# Substitutions in a minibinder against a DUF3067 protein

The target is a DUF3067 domain-containing protein from Cyanobacteriota.

Target sequence: MTGKELHQLLLDRWGYSYGLQLRRTQGKIFLQIMWKYLEQASFPMDEGEYFSHLDEVASYLVALGAAEAIAQTIRETREKPRLGKAVSIPIELGARASEWFPD

Starting binder sequence: SIIKRILKRIFRIMHRILKKLRKKVKSKRVRKILFKALIRALIFANGDDDDETLEDGVIGILSYLKKKLNQ

Folding the sequences together gives this model.
């Protein structure tokens, strides 16, 4: 998975270049698809920064072993990012959780 | 808490430093080690863990780097 592929998933699913972030909440890791998007004037990144960030996020998803599960969830979810409500996709580390969070 | 904010700032700094260092390193092995460490730092920085977990996170990343880079 590349940042370009991740971007195409967002466009194919919702038609907008949503912001993305990895977030840890209550000991669990999520990919959050934010409601702000590149095409709106208030988006905090320029286009170059956005694609660099997507490449970075995509590379982290690959390292976590989550890229295919995330892609499938984006294609299948009934949720859409809305003002004040991100789409949060859990990342399942399974037995490898101790590799990332040993305690 | 102020301790939590300090620890999260430390993780953000670690992520930034490790990312910059990784760009300068040619060794594939060292680049992989730095990559895993910087991902851990970002995840802790973007989390809601308690102070004890964050403290253990800092120690864990440093211990990982010391162990893997000293072989």

The structures and changes in binding described here are computed predictions, and none has been measured.

## Isoleucine 39 to valine, aspartate 56 to glycine

As a result of these substitutions, predicted affinity decreases, and the starting design remains our reference. Val39, on the binder's second helix, still meets target Tyr60 and Trp100, while position 56, on the third, has no steady contact either way. Valine may fill the space less well, or glycine may loosen its helix.

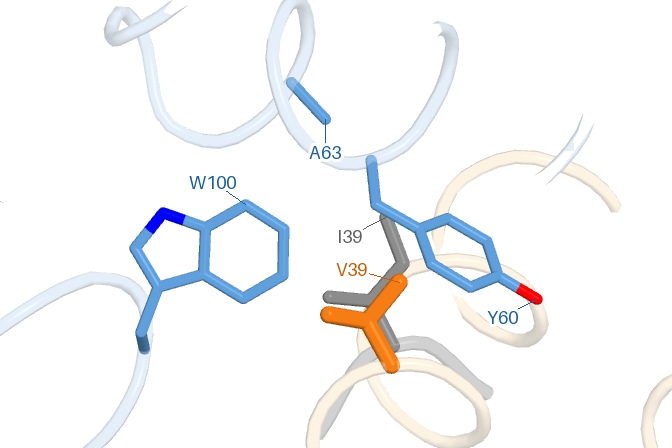
Isoleucine 39 to valine, with the old side chain gray, the new one orange, and target Tyr60, Ala63 and Trp100 blue. Here and below, any dashes link polar atoms that lie close in one sampled model; the discussion ignores those that don't recur across predictions.

## Arginine 16 to lysine, lysine 24 to isoleucine, alanine 45 to glutamate, glycine 47 to serine

For this variant, predicted binding is much weaker than the reference's. Of the original residues, only Gly47 even brushes the target, at Arg24. The variant cannot be placed reliably, so the contacts do not explain the loss.

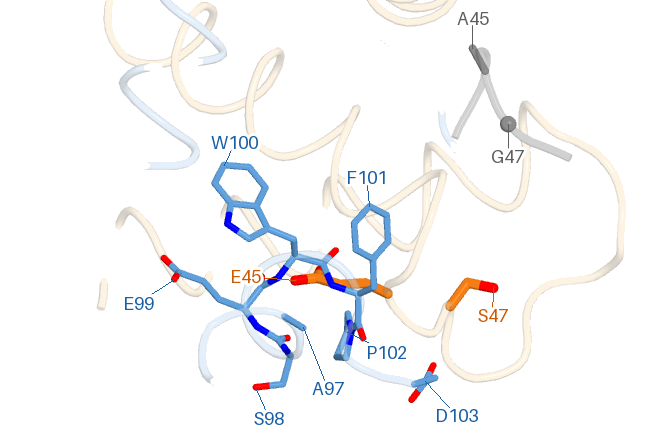
Glycine 47 to serine and alanine 45 to glutamate, overlaid on the reference pose, with target residues Ala97 to Asp103.

## Histidine 15 to methionine, glycine 47 to glutamine, aspartate 48 to tyrosine, aspartate 49 to tryptophan

In the prediction, this set appears to compromise binding severely, leaving no dependable pose. In the reference, binder His15 hydrogen-bonds to target Tyr60, and the loop residues Asp48 and Asp49 hold target Arg24 by backbone pairing and a salt bridge, respectively. Aromatics remove charge that probably suits this arginine, though the other changes may contribute.

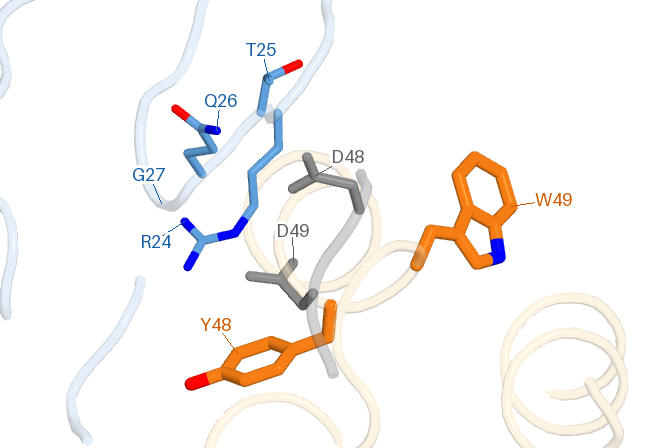
Aspartate 48 to tyrosine and aspartate 49 to tryptophan, overlaid on the reference pose, with target residues Arg24 to Gly27.

## Phenylalanine 35 to serine, lysine 36 to arginine, isoleucine 39 to leucine, aspartate 48 to tryptophan

With these changes, computed affinity falls sharply, and the binder's placement becomes uncertain. Its Phe35 normally lies across target Ser59, Tyr60 and Ala63, a helical surface that serine is probably too small to cover. The residues facing target Glu99, Trp100 and Arg24 change too, so no single cause stands out.

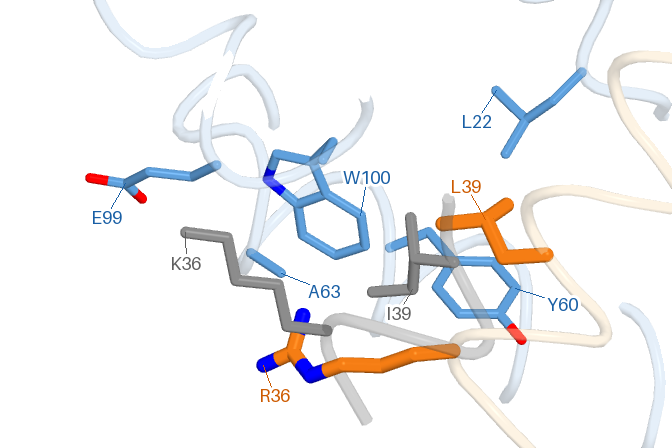
Isoleucine 39 to leucine and lysine 36 to arginine, with target Tyr60, Glu99 and Trp100.

## Isoleucine 43 to phenylalanine, aspartate 48 to leucine

Here, modelled binding is greatly weakened relative to the reference, with no convincing pose. Binder Ile43 fits among target Arg24, Ile29 and Phe101, where a rigid ring may be too bulky. Leucine also puts a greasy side chain into the binder's polar loop.

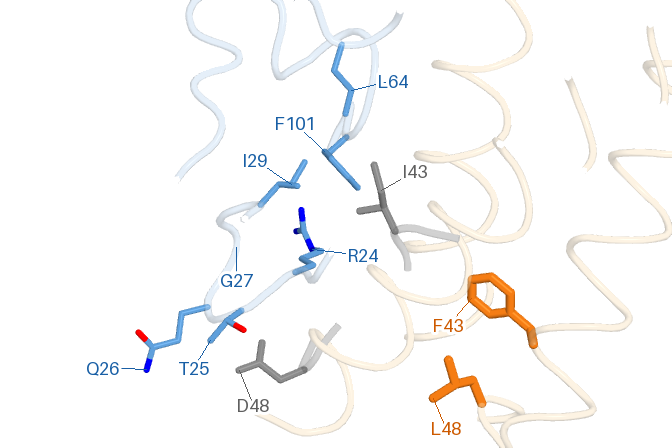
Aspartate 48 to leucine and isoleucine 43 to phenylalanine, overlaid on the reference pose, with target Arg24, Gln26, Ile29 and Phe101.

## Leucine 38 to glutamate, aspartate 49 to glutamate

This pair appears to boost predicted binding greatly, and the variant becomes the reference. Binder Glu49 keeps the salt bridge to target Arg24 and, being one carbon longer, also lies along Thr25 and Gln26 and hydrogen-bonds to the backbone of Gln26 and Gly27. Binder Asp48 gives up its own contacts with target Thr25 and Gln26.

Binder Glu38 rests on target Tyr60 as leucine does and adds a hydrogen bond, despite the like charge of target Glu56 nearby. Packing also spreads to target Leu22 and Leu64. Either substitution could carry the gain.

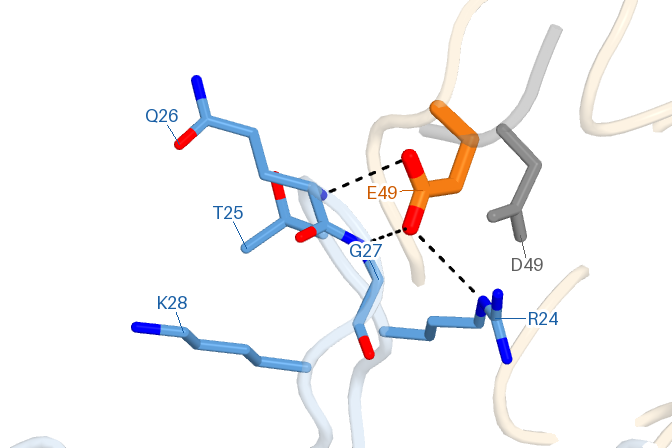
Aspartate 49 to glutamate, with target residues Arg24 to Lys28.

## Leucine 42 to tyrosine, phenylalanine 44 to tyrosine, aspartate 56 to lysine

As a result of these substitutions, predicted affinity increases, and all three pass into the reference. Binder Tyr42 keeps contact with target Tyr60, reaches Leu22 and hydrogen-bonds to His53. Binder Tyr44 retains its packing and adds hydrogen bonds to target Arg24 and Asp103, the latter now also touched by binder Lys56. These additions seem to outweigh the loss of backbone hydrogen bonds from binder Ile43 and Asn46.

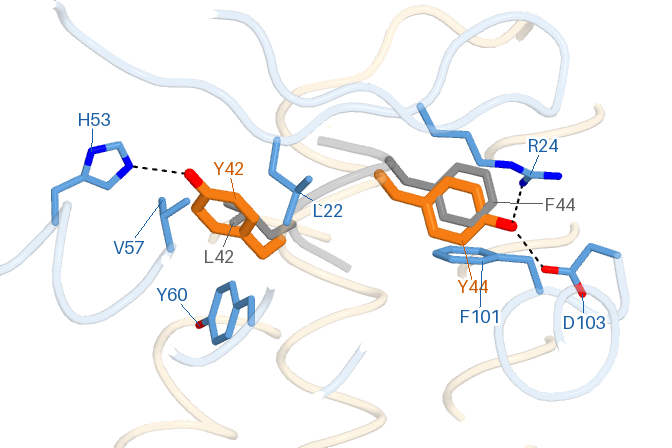
Leucine 42 to tyrosine and phenylalanine 44 to tyrosine, with target Leu22, Arg24, His53, Tyr60 and Asp103.

## Lysine 36 to tryptophan, isoleucine 43 to glutamine, glutamate 49 to asparagine

For this combination, computed binding is far weaker than the reference's. Position 36 leaves target Glu99 and Trp100 for Ala63, and position 49 is left with only a hydrogen bond to the backbone of target Arg24, so both lose their salt bridges. Binder Gln43 gains hydrogen bonds to Arg24 but, along with Tyr44, loses target Phe101. The new polar contacts apparently cannot replace charge pairing and nonpolar packing.

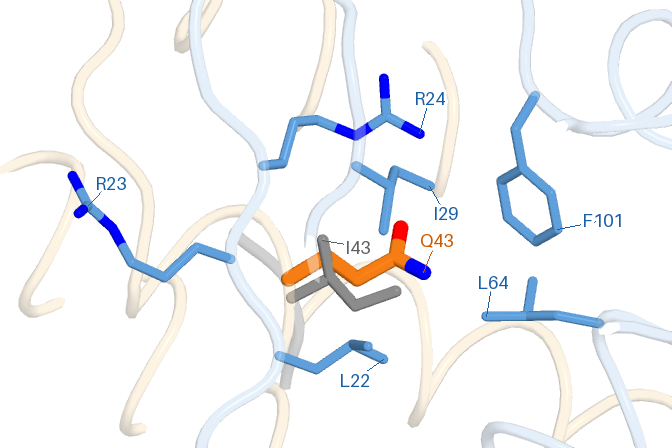
Isoleucine 43 to glutamine, with target Leu22, Arg24, Ile29 and Phe101.

## Lysine 19 to isoleucine, arginine 40 to leucine, tyrosine 44 to leucine

In the model, these changes appear to compromise binding. Position 19, on the first helix, loses its salt bridge to target Glu56. Binder Leu40 still touches target Trp100 but cannot bond to its backbone as arginine does, Leu44 lacks tyrosine's hydrogen bonds, and neither reaches target Phe101. Any of these losses could matter.

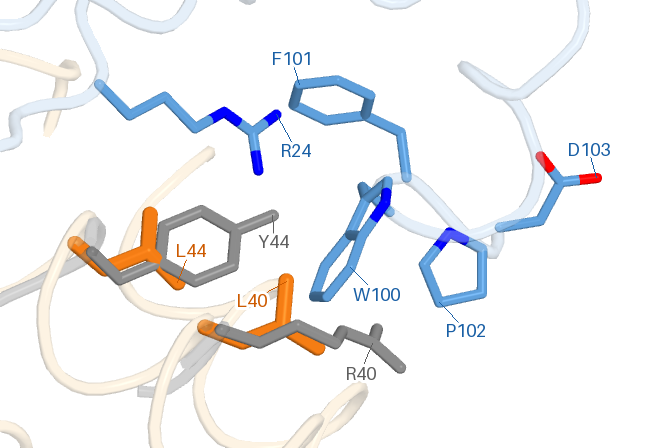
Arginine 40 to leucine and tyrosine 44 to leucine, with target Arg24, Trp100, Phe101 and Asp103.

## Lysine 26 to proline, arginine 40 to isoleucine, glycine 47 to serine

With these substitutions, predicted affinity roughly holds, and the reference stays. Binder Ile40 touches target Trp100 but loses the backbone bond and Phe101, while binder Ser47 gains packing and a backbone hydrogen bond at target Arg24. The effects may cancel. Pro26, in a binder loop, makes no lasting contact.

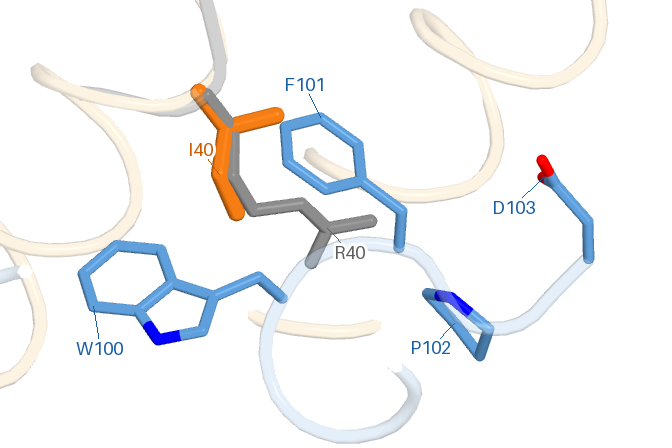
Arginine 40 to isoleucine, with target residues Trp100 to Asp103.

## Arginine 40 to alanine, tyrosine 44 to phenylalanine

For this pair, modelled binding is weakened relative to the reference. Binder Ala40 no longer holds target Trp100 or Phe101. Phe44 trades its hydrogen bonds for contact with target Pro102, and binder Tyr42 loses its bond to target His53. The gap at position 40 is a plausible cause, but it is not tested alone.

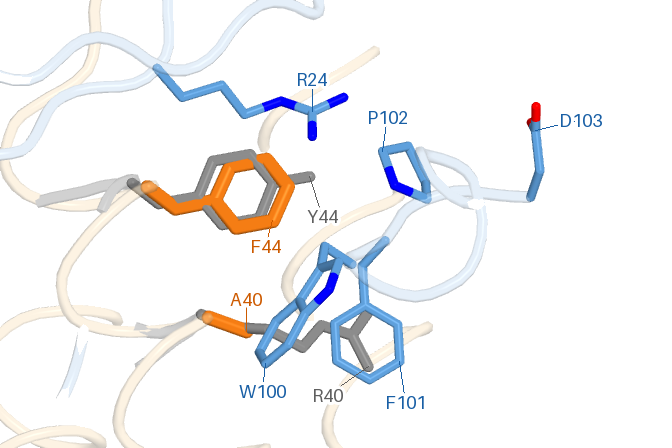
Tyrosine 44 to phenylalanine and arginine 40 to alanine, with target Arg24, Trp100, Phe101 and Pro102.

## Arginine 40 to threonine, tyrosine 44 to phenylalanine, glycine 47 to serine, glycine 60 to phenylalanine

This set appears to boost predicted binding, and it is carried forward as the reference. Binder Thr40, though short, preserves the bond to the backbone of target Trp100 and the contact with Phe101. Phe60 reaches from the third helix onto target Trp100, Phe101 and Pro102, where glycine makes no steady contact, and binder Ser47 rests on target Arg24.

Phe44 packs just as in the preceding, weaker variant, which suggests that the gain comes from the other changes, perhaps through fuller coverage of the target's aromatic patch.

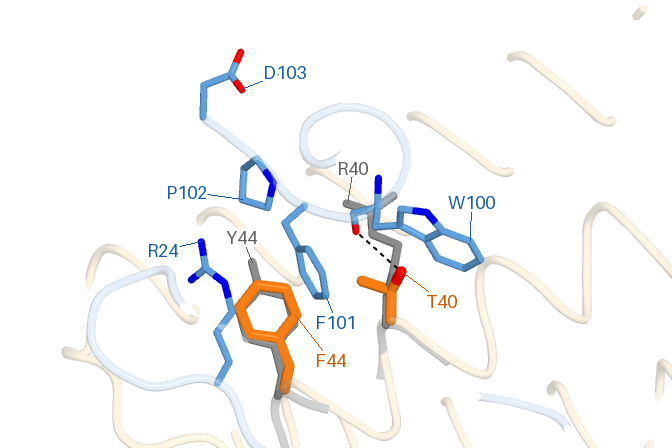
Tyrosine 44 to phenylalanine and arginine 40 to threonine, with target Arg24, Trp100, Phe101 and Pro102.

## Histidine 15 to phenylalanine, phenylalanine 35 to asparagine, aspartate 48 to glutamate, phenylalanine 60 to serine

As a result of these changes, computed affinity drops steeply. Binder Asn35 and Ser60 only graze surfaces that the phenylalanines cover, and Phe15 touches target Tyr60 without histidine's hydrogen bonds to it and to Glu56. Binder Glu48 keeps the salt bridge to target Arg23 and the backbone pairing with Arg24, making it the least likely cause.

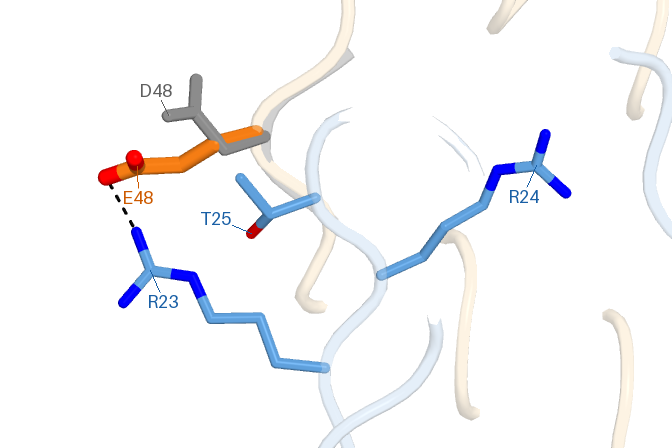
Aspartate 48 to glutamate, with target Arg23, Arg24 and Thr25.

## Glutamate 38 to proline, phenylalanine 44 to glycine, serine 47 to arginine, phenylalanine 60 to leucine

Here, predicted binding is much weaker than the reference's, and no reliable pose emerges. Proline and glycine both tend to destabilize helices, and both fall in the binder's main contact helix. They also remove side chains that meet target Tyr60, Arg24 and Phe101, so fold and interface may suffer together.

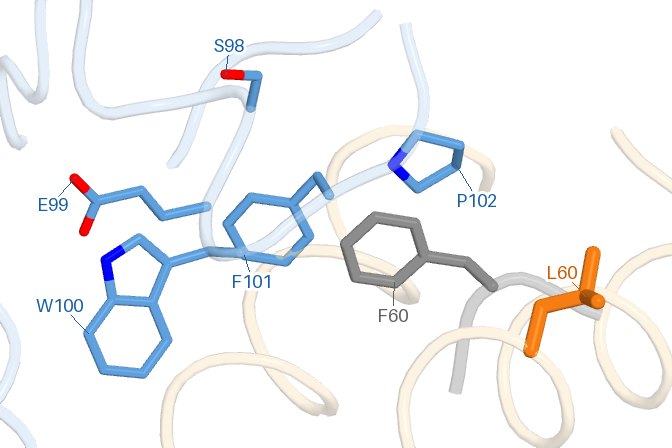
Phenylalanine 60 to leucine, overlaid on the reference pose, with target residues Ser98 to Pro102.

## Glutamate 49 to aspartate, isoleucine 61 to leucine, lysine 68 to asparagine

In the prediction, these substitutions appear neutral, and they are not kept. Positions 61 and 68 have no steady target contact. Binder Asp49 retains the salt bridge to target Arg24 but loses the backbone of Gln26 and Gly27, while binder Asp48 picks up a bond to that of Gln26. The loop seems able to compensate, so charge may matter more than length at position 49. This also hints that Glu38 contributes to the earlier gain.

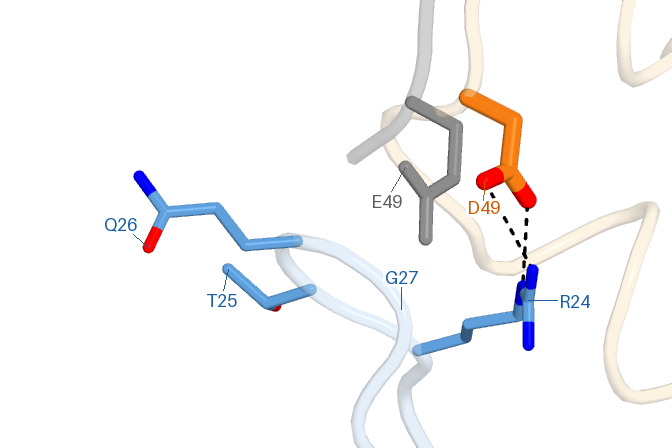
Glutamate 49 to aspartate, with target residues Arg24 to Gly27.

## Lysine 19 to arginine, phenylalanine 35 to leucine, glutamate 38 to aspartate

With these changes, predicted affinity decreases sharply. Binder Arg19 keeps the salt bridge to target Glu56, but Leu35 loses target Ser59 and Ala63, and Asp38 bonds to target Tyr60 without packing against it. Binder His15 and Tyr42 also lose their bonds to target Tyr60 and His53, respectively. Each swap is conservative, yet together they probably leave this target helix poorly covered.

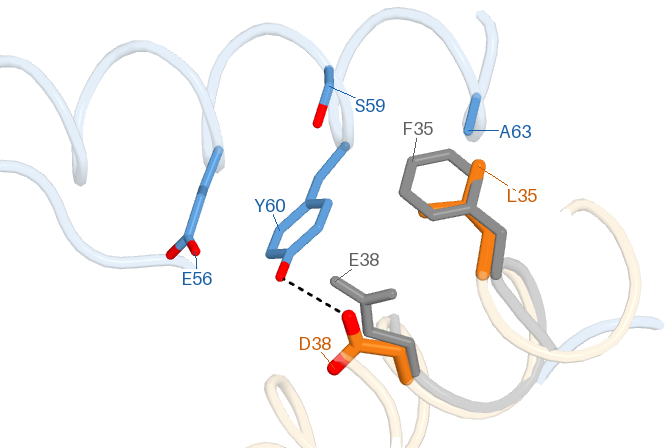
Phenylalanine 35 to leucine and glutamate 38 to aspartate, with target Glu56, Ser59, Tyr60 and Ala63.

## The final design and what the target favors

The best design is the variant that introduces Thr40, Ser47 and Phe60 and restores Phe44, while inheriting Glu38, Tyr42, Glu49 and Lys56. It is predicted to bind far better than the start, with a confidently modelled interface.

Final binder sequence: SIIKRILKRIFRIMHRILKKLRKKVKSKRVRKILFKAEITAYIFANSDEDDETLEKGVIFILSYLKKKLNQ

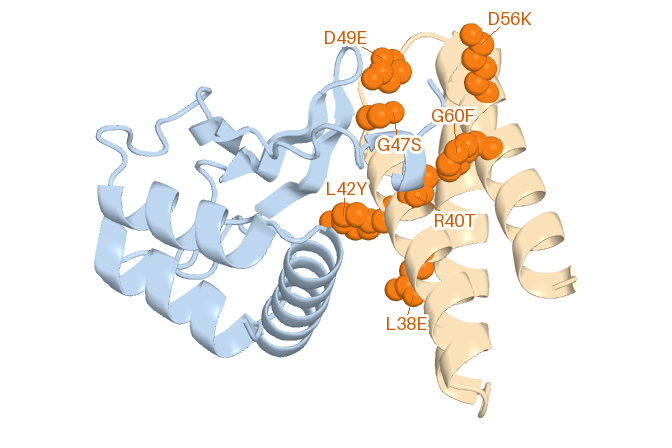
The final complex, with the target pale blue, the binder pale orange, and side chains that differ from the start as orange spheres.

Because the substitutions come in groups, preferences at single positions are inferences. Around target Tyr60, the predictions favor broad packing from binder Phe35 and Ile39, hydrogen bonds from His15, Glu38 and Tyr42, and a positive residue at 19 facing target Glu56. Along target Glu99 to Pro102, they favor lysine at binder position 36, a hydrogen-bond donor at 40, and aromatic rings at 44 and 60. Around target Arg23 and Arg24, they favor isoleucine at 43 and an acidic binder loop, with Asp48 pairing to the target's strand and either acid at 49.

The predictions disfavor variants that put bulky nonpolar residues in that loop, shrink the side chains covering target Tyr60 or Trp100, give up salt bridges, or introduce proline or glycine into the binder's helices.